Researcher: The target is an Hpt domain-containing protein from an uncultured Tateyamaria species: MTQDLIDTATYTELCDAMGADFVAELVNTFLEDAPNMIAALKLGASNGDVDAYRRAAHSIKSNAEVFGAAPLAKQAREMELTGLPVANPPIPTLEAIYADTVRCLRALRDA

The starting binder is an antibody Fv: VH: EVQLVQSGAEVKKPGESLKISCKGSGYSFGSDFFGWVRQMPGKGLEWMGIIYLGFGLTRYSPSFQGQVTISADKSISTAYLQWSSLKASDTAMYYCARRSVKEPEEHFWGQGTLVTVSS VL: DIQMTQSPSSLSASVGDRVTITCRASQSISKYLNWYQQKPGKAPKLLIYAADKLASGVPSRFSGSGSGTDFTLTISSLQPEDFATYYCQQSKSAPYTFGQGTKVEVK

The two are predicted to dock like this:
Amino acid sequence: MTQDLIDTATYTELCDAMGADFVAELVNTFLEDAPNMIAALKLGASNGDVDAYRRAAHSIKSNAEVFGAAPLAKQAREMELTGLPVANPPIPTLEAIYADTVRCLRALRDA
Amino acid sequence: EVQLVQSGAEVKKPGESLKISCKGSGYSFGSDFFGWVRQMPGKGLEWMGIIYLGFGLTRYSPSFQGQVTISADKSISTAYLQWSSLKASDTAMYYCARRSVKEPEEHFWGQGTLVTVSS
Amino acid sequence: DIQMTQSPSSLSASVGDRVTITCRASQSISKYLNWYQQKPGKAPKLLIYAADKLASGVPSRFSGSGSGTDFTLTISSLQPEDFATYYCQQSKSAPYTFGQGTKVEVK
Repeated sequence: MTQDLIDTATYTELCDAMGADFVAELVNTFLEDAPNMIAALKLGASNGDVDAYRRAAHSIKSNAEVFGAAPLAKQAREMELTGLPVANPPIPTLEAIYADTVRCLRALRDA
Repeated sequence: EVQLVQSGAEVKKPGESLKISCKGSGYSFGSDFFGWVRQMPGKGLEWMGIIYLGFGLTRYSPSFQGQVTISADKSISTAYLQWSSLKASDTAMYYCARRSVKEPEEHFWGQGTLVTVSS
Repeated sequence: DIQMTQSPSSLSASVGDRVTITCRASQSISKYLNWYQQKPGKAPKLLIYAADKLASGVPSRFSGSGSGTDFTLTISSLQPEDFATYYCQQSKSAPYTFGQGTKVEVK
């Protein structure tokens, strides 16, 4: 479950490179700011703003990759590459993966 | 191929402002870490600070807190180091360094920017 | 802040020598220690990260060891291109302080 949401080798290499204290701060900041990134994604979709939608998807993908959050990064990458669809942008899917990712990141930060 | 190219040498007077740059190429700039290191003439390395470009999260050495500003513009893959009022003691070589999250065994350094501040 | 103290500040060595440089942290930094090489007029180059992991493209004659407060960089057989200044840097917590450097000189 946790192993499927986070590539722990990637997370460990981040800690090796930056120190565990800074990585914990990065996790905290990501968890505080990710709702704003998702809100930007939703706003782009509701306004029909293809560029804003892609920029928000790119931001989510890029930050998720840092922590090894592979399913979240994959979903965001697909949204970035596909662009804003005519109907039913897969934002609920992204949000479900994000919720699971939060639990896993908290567990890794606190271990 | 990843490269970091810093802006050219600067000769300034005390009290002047300055913004030096470090441009990355061959890589997406948006989710990486960018650090600045000072080396005064004939001296060792001093860590100044770091920025995570994903959130703009910065950390400064206490010695540099309030003395410089670290920033970035990820749309042009560029990080900045900025002084609002230079002092003669700011005379040094300034290096930028990029830390890759995906490949932590790789560090990339810019060539350095020599800043000379004299009256 | 975590203080980093290197020993010695300089040393003279010949090609083929085994060279050992030590670095001591003022408090435990676990394994979060980097080693850099710097040649005159050049930017630093990463040699070792996480105390004992070799950076990309670094020859195997370089090795790192230690944990906690005491760390060692070893060059098993010094080569002509290894005459340089070496710095340790702790990466446990900001500010990521450097040691004062160790100059390795010919002869």

Where do they meet?

Modeller: On a mostly helical target surface, where hydrophobic L14, M18, F22, L26 and F30 lie among acidic E13, D16, D21 and E25. Numbering is sequential along each chain. All structures and binding effects here are computed predictions, not laboratory measurements.

Researcher: The first step is heavy-chain F33D, replacing a CDR-H1 ring that touches target L14, M18, F22, L26 and V66. What happens?

Modeller: It is predicted to be severely damaging and is dropped. No reliable binding arrangement emerges, probably because burying a carboxylate in that hydrophobic patch is costly.

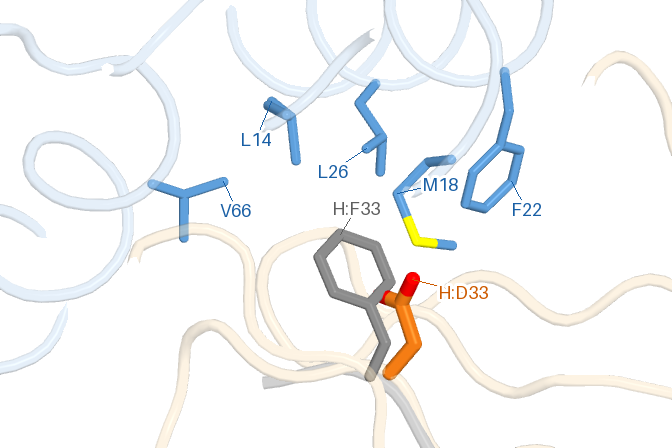
Heavy-chain F33D is overlaid on the earlier pose, with the old side chain gray, the new one orange, and target L14, M18, F22, L26 and V66 blue. Dashes in these pictures mark polar contacts in a single prediction; the text goes by what most predictions agree on, which may be fewer bonds.

Researcher: What about heavy-chain R59I and K102G with light-chain S91A? The arginine touches target F22 and pairs with E25, the lysine pairs with target E65, and the serine's backbone bonds to target G19.

Modeller: The set is predicted to be tolerated, but without a gain the working design stays unchanged. The F22 contact and backbone bond survive while both salt bridges go, suggesting neither is essential.

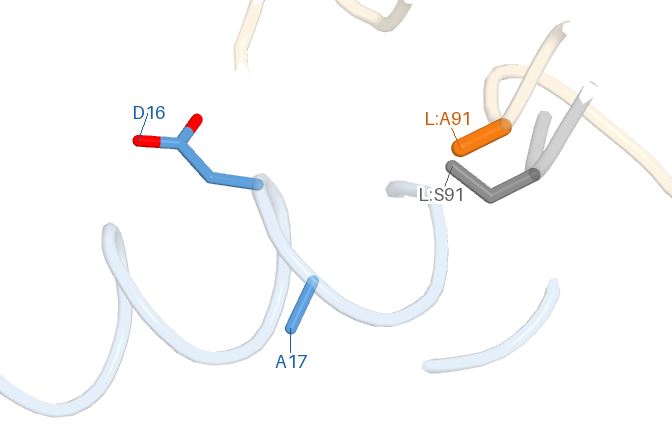
Light-chain S91A is shown with target D16 and A17.

Researcher: And heavy-chain R99F with light-chain S91L and K92Y? The old residues meet target M18, G19 and D21, respectively.

Modeller: These are predicted to be tolerated and are not kept. Phenylalanine covers target A17 and M18, perhaps offsetting the light chain's lost backbone bond and salt bridge.

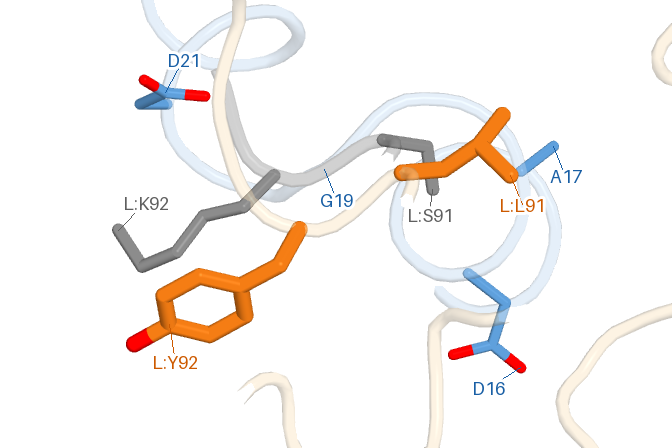
Light-chain S91L and K92Y appear with target D16, A17, G19 and D21.

Researcher: Heavy-chain I50L alters a CDR-H2 residue resting against target M18. How does it fare?

Modeller: It is predicted to be tolerated, with no gain, so isoleucine stays. Leucine meets target F22 instead, apparently an even hydrophobic trade.

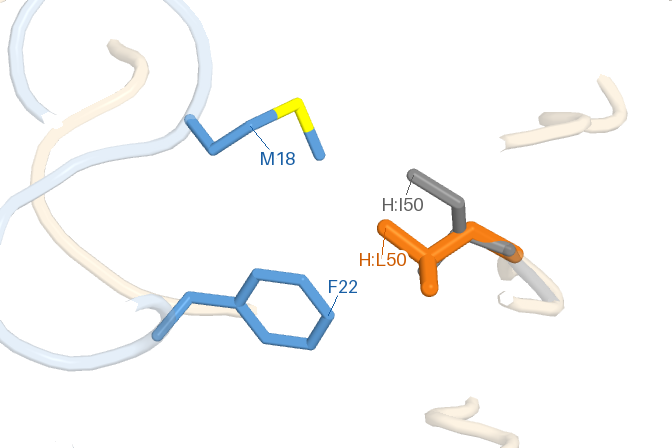
Heavy-chain I50L is shown with target M18 and F22.

Researcher: What of heavy-chain K102Y, at the CDR-H3 salt bridge to target E65?

Modeller: The substitution is predicted to be tolerated and is left behind. Tyrosine only grazes E65, again suggesting that this charge pair adds little.

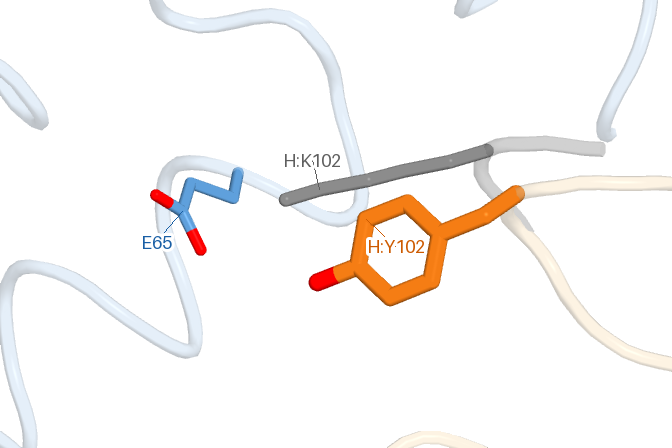
Heavy-chain K102Y appears beside target E65.

Researcher: Next come heavy-chain S28K and F55K with light-chain Y32F. The serine has no stable partner, the phenylalanine touches target T29, F30 and N63, and the tyrosine touches target D16 and G19.

Modeller: Together they are predicted to be severely damaging, leave no dependable pose, and are discarded. Charge beside target F30 is a plausible cause, though no substitution is isolated.

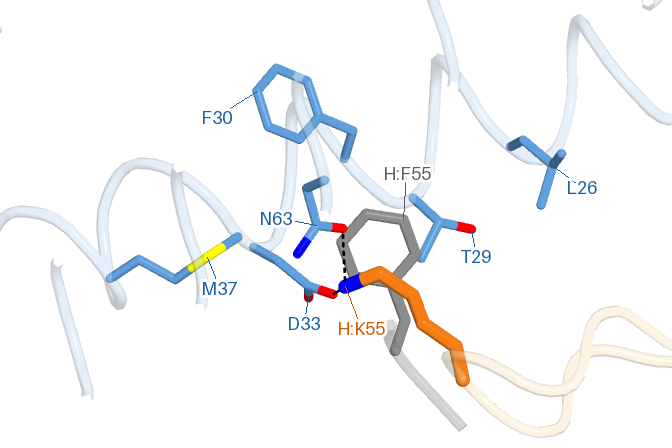
Heavy-chain F55K is shown with target L26, T29, F30, D33, M37 and N63.

Researcher: And light-chain A94P, where the CDR-L3 alanine makes no lasting target contact?

Modeller: That is predicted to be advantageous and enters the working design. Proline rests against target F22, probably adding hydrophobic burial while stiffening the loop.

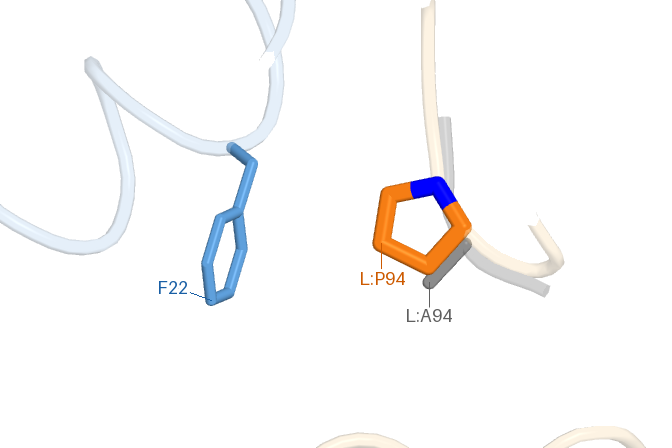
Light-chain A94P appears beside target F22.

Researcher: What if light-chain P94W replaces that proline against target F22?

Modeller: It is predicted to be tolerated, and proline stays. Tryptophan finds no stable contact, but heavy-chain R99 gains contacts with target A17 and M18, which may compensate.

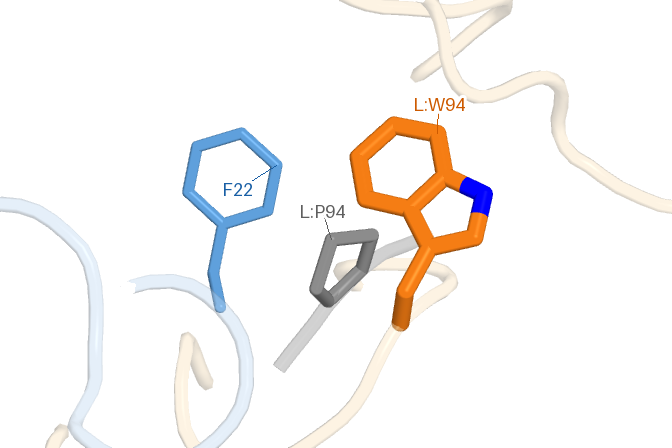
Light-chain P94W is shown with target F22.

Researcher: Light-chain Y96 touches target M18 and hydrogen-bonds to its backbone. What does Y96M do?

Modeller: The change is predicted to be tolerated and is not adopted. Methionine loses that bond but reaches target F22, so another nonpolar contact seems to suffice.

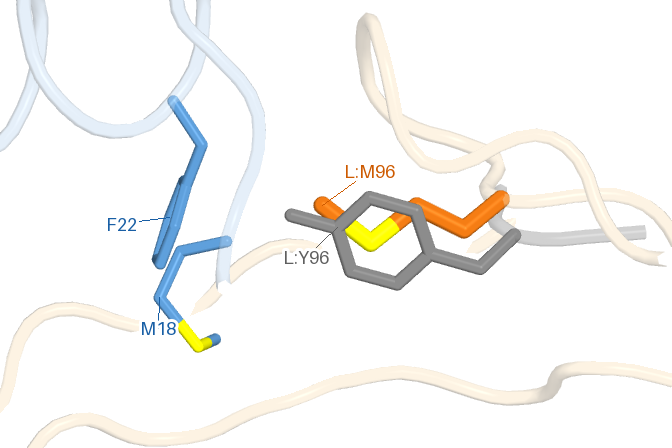
Light-chain Y96M appears with target M18 and F22.

Researcher: How about heavy-chain F55L? This CDR-H2 ring currently touches target L26, T29, F30 and N63.

Modeller: Leucine is predicted to be advantageous and is carried forward. It contacts target T29, F30, D33 and N63, while heavy-chain S31 and the heavy-chain G54 backbone gain hydrogen bonds to target S62 and N63, respectively. A smaller hydrophobe may let the loops settle closer. The salt bridge to target E65 disappears.

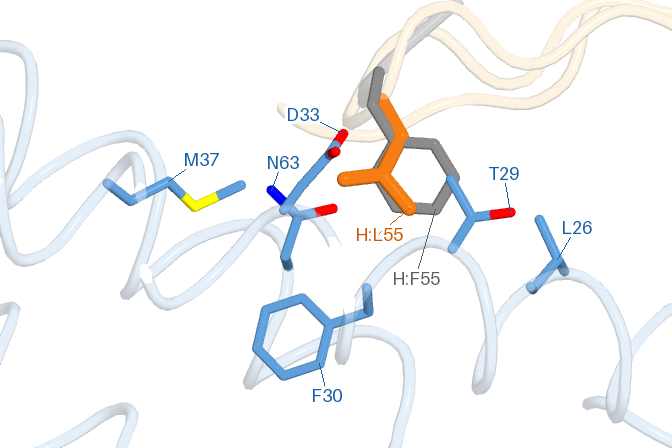
Heavy-chain F55L is shown with target L26, T29, F30, D33, M37 and N63.

Researcher: Heavy-chain K102 now lacks a steady partner. What about K102Q?

Modeller: It is predicted to be tolerated, and lysine remains. Glutamine merely brushes target E65 and V66, probably too lightly to matter.

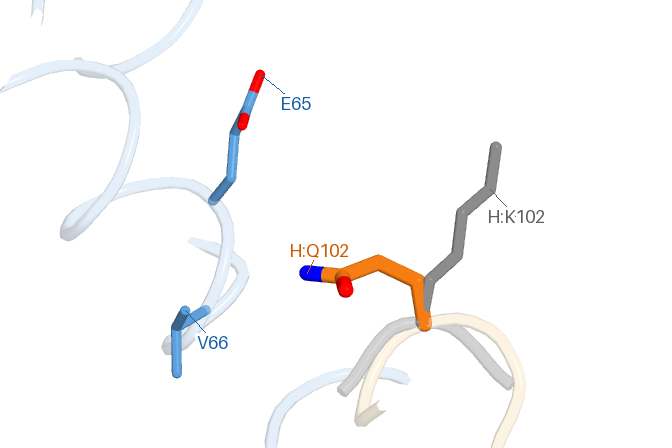
Heavy-chain K102Q appears with target E65 and V66.

Researcher: And light-chain S93G, removing a side chain that lies against target D21?

Modeller: Glycine is predicted to be tolerated but is not retained. It skims target M18, D21 and F22, suggesting the serine contact is dispensable.

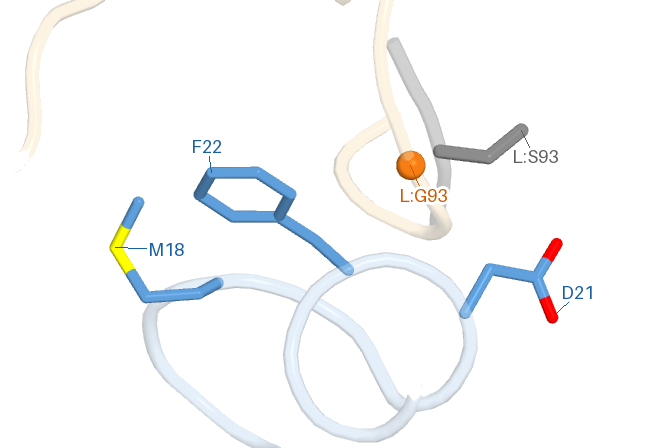
Light-chain S93G is shown with target M18, D21 and F22.

Researcher: Light-chain K92W replaces the lysine paired with target D21. What follows?

Modeller: This step is predicted to be tolerated, leaving the working design as it is. Tryptophan lies against D21, perhaps making up for the salt bridge with surface contact.

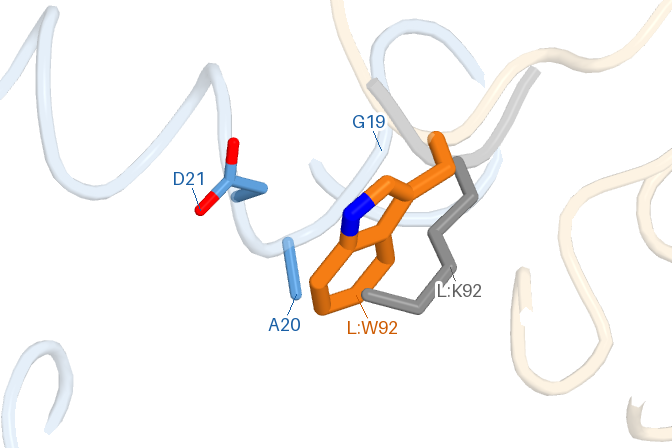
Light-chain K92W appears with target G19, A20 and D21.

Researcher: Consider heavy-chain R59K with light-chain Y32M and K53Y. The arginine touches target F22 and pairs with E25, while the tyrosine contacts target D16 and the lysine grazes it.

Modeller: The combination is predicted to be advantageous and becomes the working design. Heavy-chain K59 and light-chain M32 keep their predecessors' contacts, and light-chain Y53 has no stable partner. Heavy-chain V101 gains target E13 and A17 as CDR-L3 loosens from target G19 and D21. A small repositioning may explain the gain, but no single substitution can be credited.

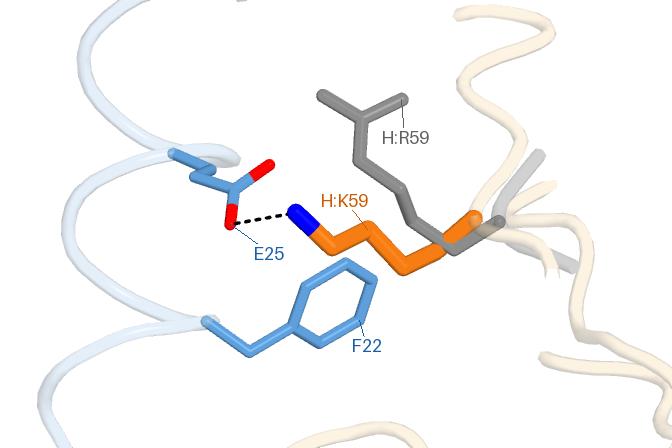
Heavy-chain R59K is shown with target F22 and E25.

Researcher: What about heavy-chain K59R with light-chain M32Y and K92Y? Beforehand, the first meets target F22 and E25, the second touches target D16, and the third brushes target M18 and G19.

Modeller: They are predicted to be severely damaging and are rejected. Arginine keeps the salt bridge, light-chain Y32 adds a hydrogen bond to D16, and heavy-chain V101 loses target A17. These modest shifts do not explain so large a drop.

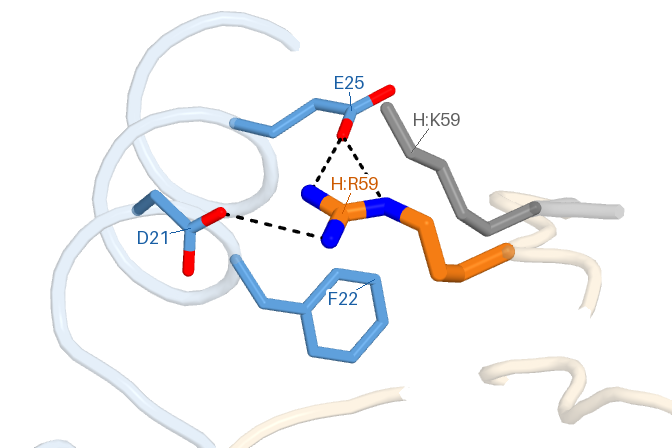
Heavy-chain K59R appears with target D21, F22 and E25.

Researcher: And heavy-chain F33I, where the ring sits against target L14, M18, F22 and L26?

Modeller: Isoleucine is predicted to be severely damaging, so phenylalanine stays. Of those contacts only M18 remains, and heavy-chain V101 loses target E13 and A17. Taken with the aspartate result, this suggests the patch needs the ring's breadth as well as its hydrophobicity.

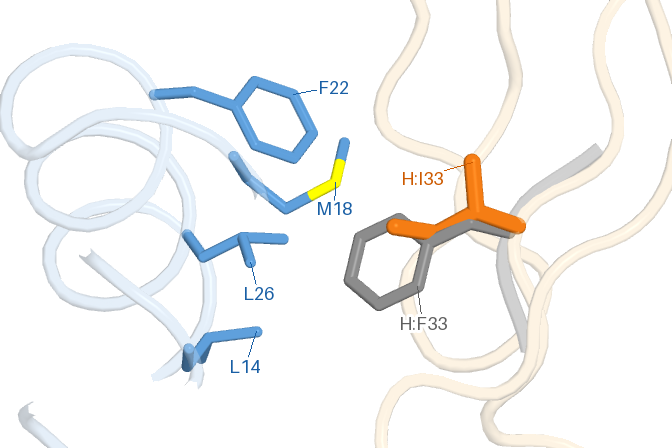
Heavy-chain F33I is shown with target L14, M18, F22 and L26.

Researcher: What of heavy-chain S28D and L57N with light-chain S93G? The first serine has no steady partner, the leucine touches target F22 and L26, and the other serine grazes target D21.

Modeller: The set is predicted to be damaging and is dropped, despite new hydrogen bonds from aspartate to target H58 and asparagine to target T29. Asparagine loses F22, and heavy-chain G54 loses its bond to target N63. Since the glycine alone is tolerated in an earlier step, the heavy-chain substitutions are likelier causes.

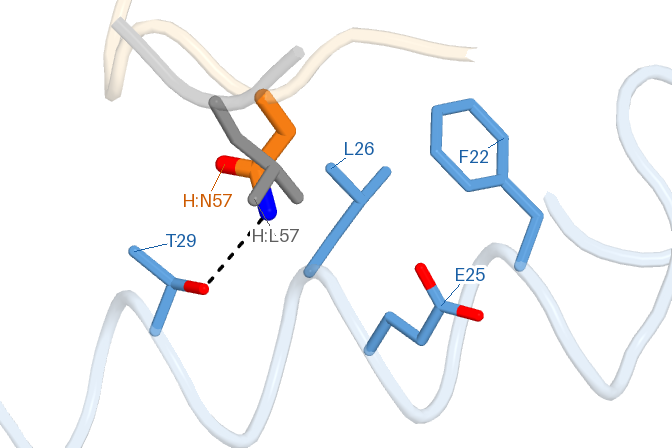
Heavy-chain L57N appears with target F22, E25, L26 and T29.

Researcher: Which design is best overall?

Modeller: The one carrying heavy-chain F55L and R59K with light-chain Y32M, K53Y and A94P. It is predicted to be far better than the start, with a confidently modelled interface: VH: EVQLVQSGAEVKKPGESLKISCKGSGYSFGSDFFGWVRQMPGKGLEWMGIIYLGLGLTKYSPSFQGQVTISADKSISTAYLQWSSLKASDTAMYYCARRSVKEPEEHFWGQGTLVTVSS VL: DIQMTQSPSSLSASVGDRVTITCRASQSISKMLNWYQQKPGKAPKLLIYAADYLASGVPSRFSGSGSGTDFTLTISSLQPEDFATYYCQQSKSPPYTFGQGTKVEVK

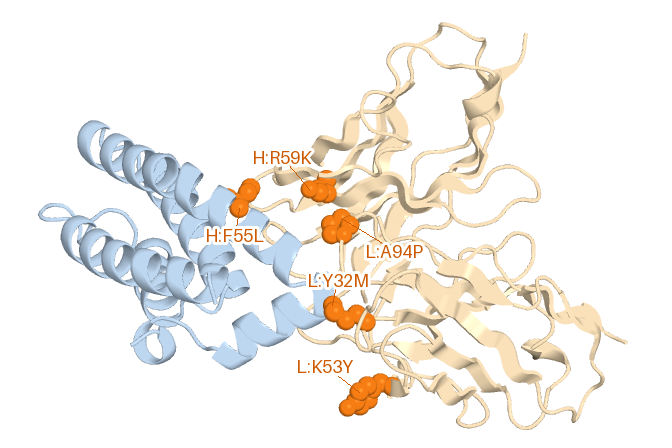
The final complex shows the target in pale blue, the binder in pale orange, and side chains that differ from the start as orange spheres.

Researcher: What does this target want from a binder?

Modeller: The predictions favor well-fitted nonpolar cover over its hydrophobic patch: an aromatic ring at heavy-chain 33, leucine at heavy-chain 55 beside target F30, proline over alanine at light-chain 94, and probably leucine at heavy-chain 57. Around these, heavy-chain S31, Y52 and G54 hydrogen-bond to target S62 or N63, and heavy-chain V101 covers target E13, L14 and A17. Heavy-chain K59 with light-chain M32 and Y53 is favored as a group. Salt bridges from heavy-chain 102 and light-chain 92 appear replaceable in the backgrounds where they change alone. The predictions argue against shrinking or charging heavy-chain 33 and, less certainly, against charged or polar side chains at heavy-chain 55 and 57.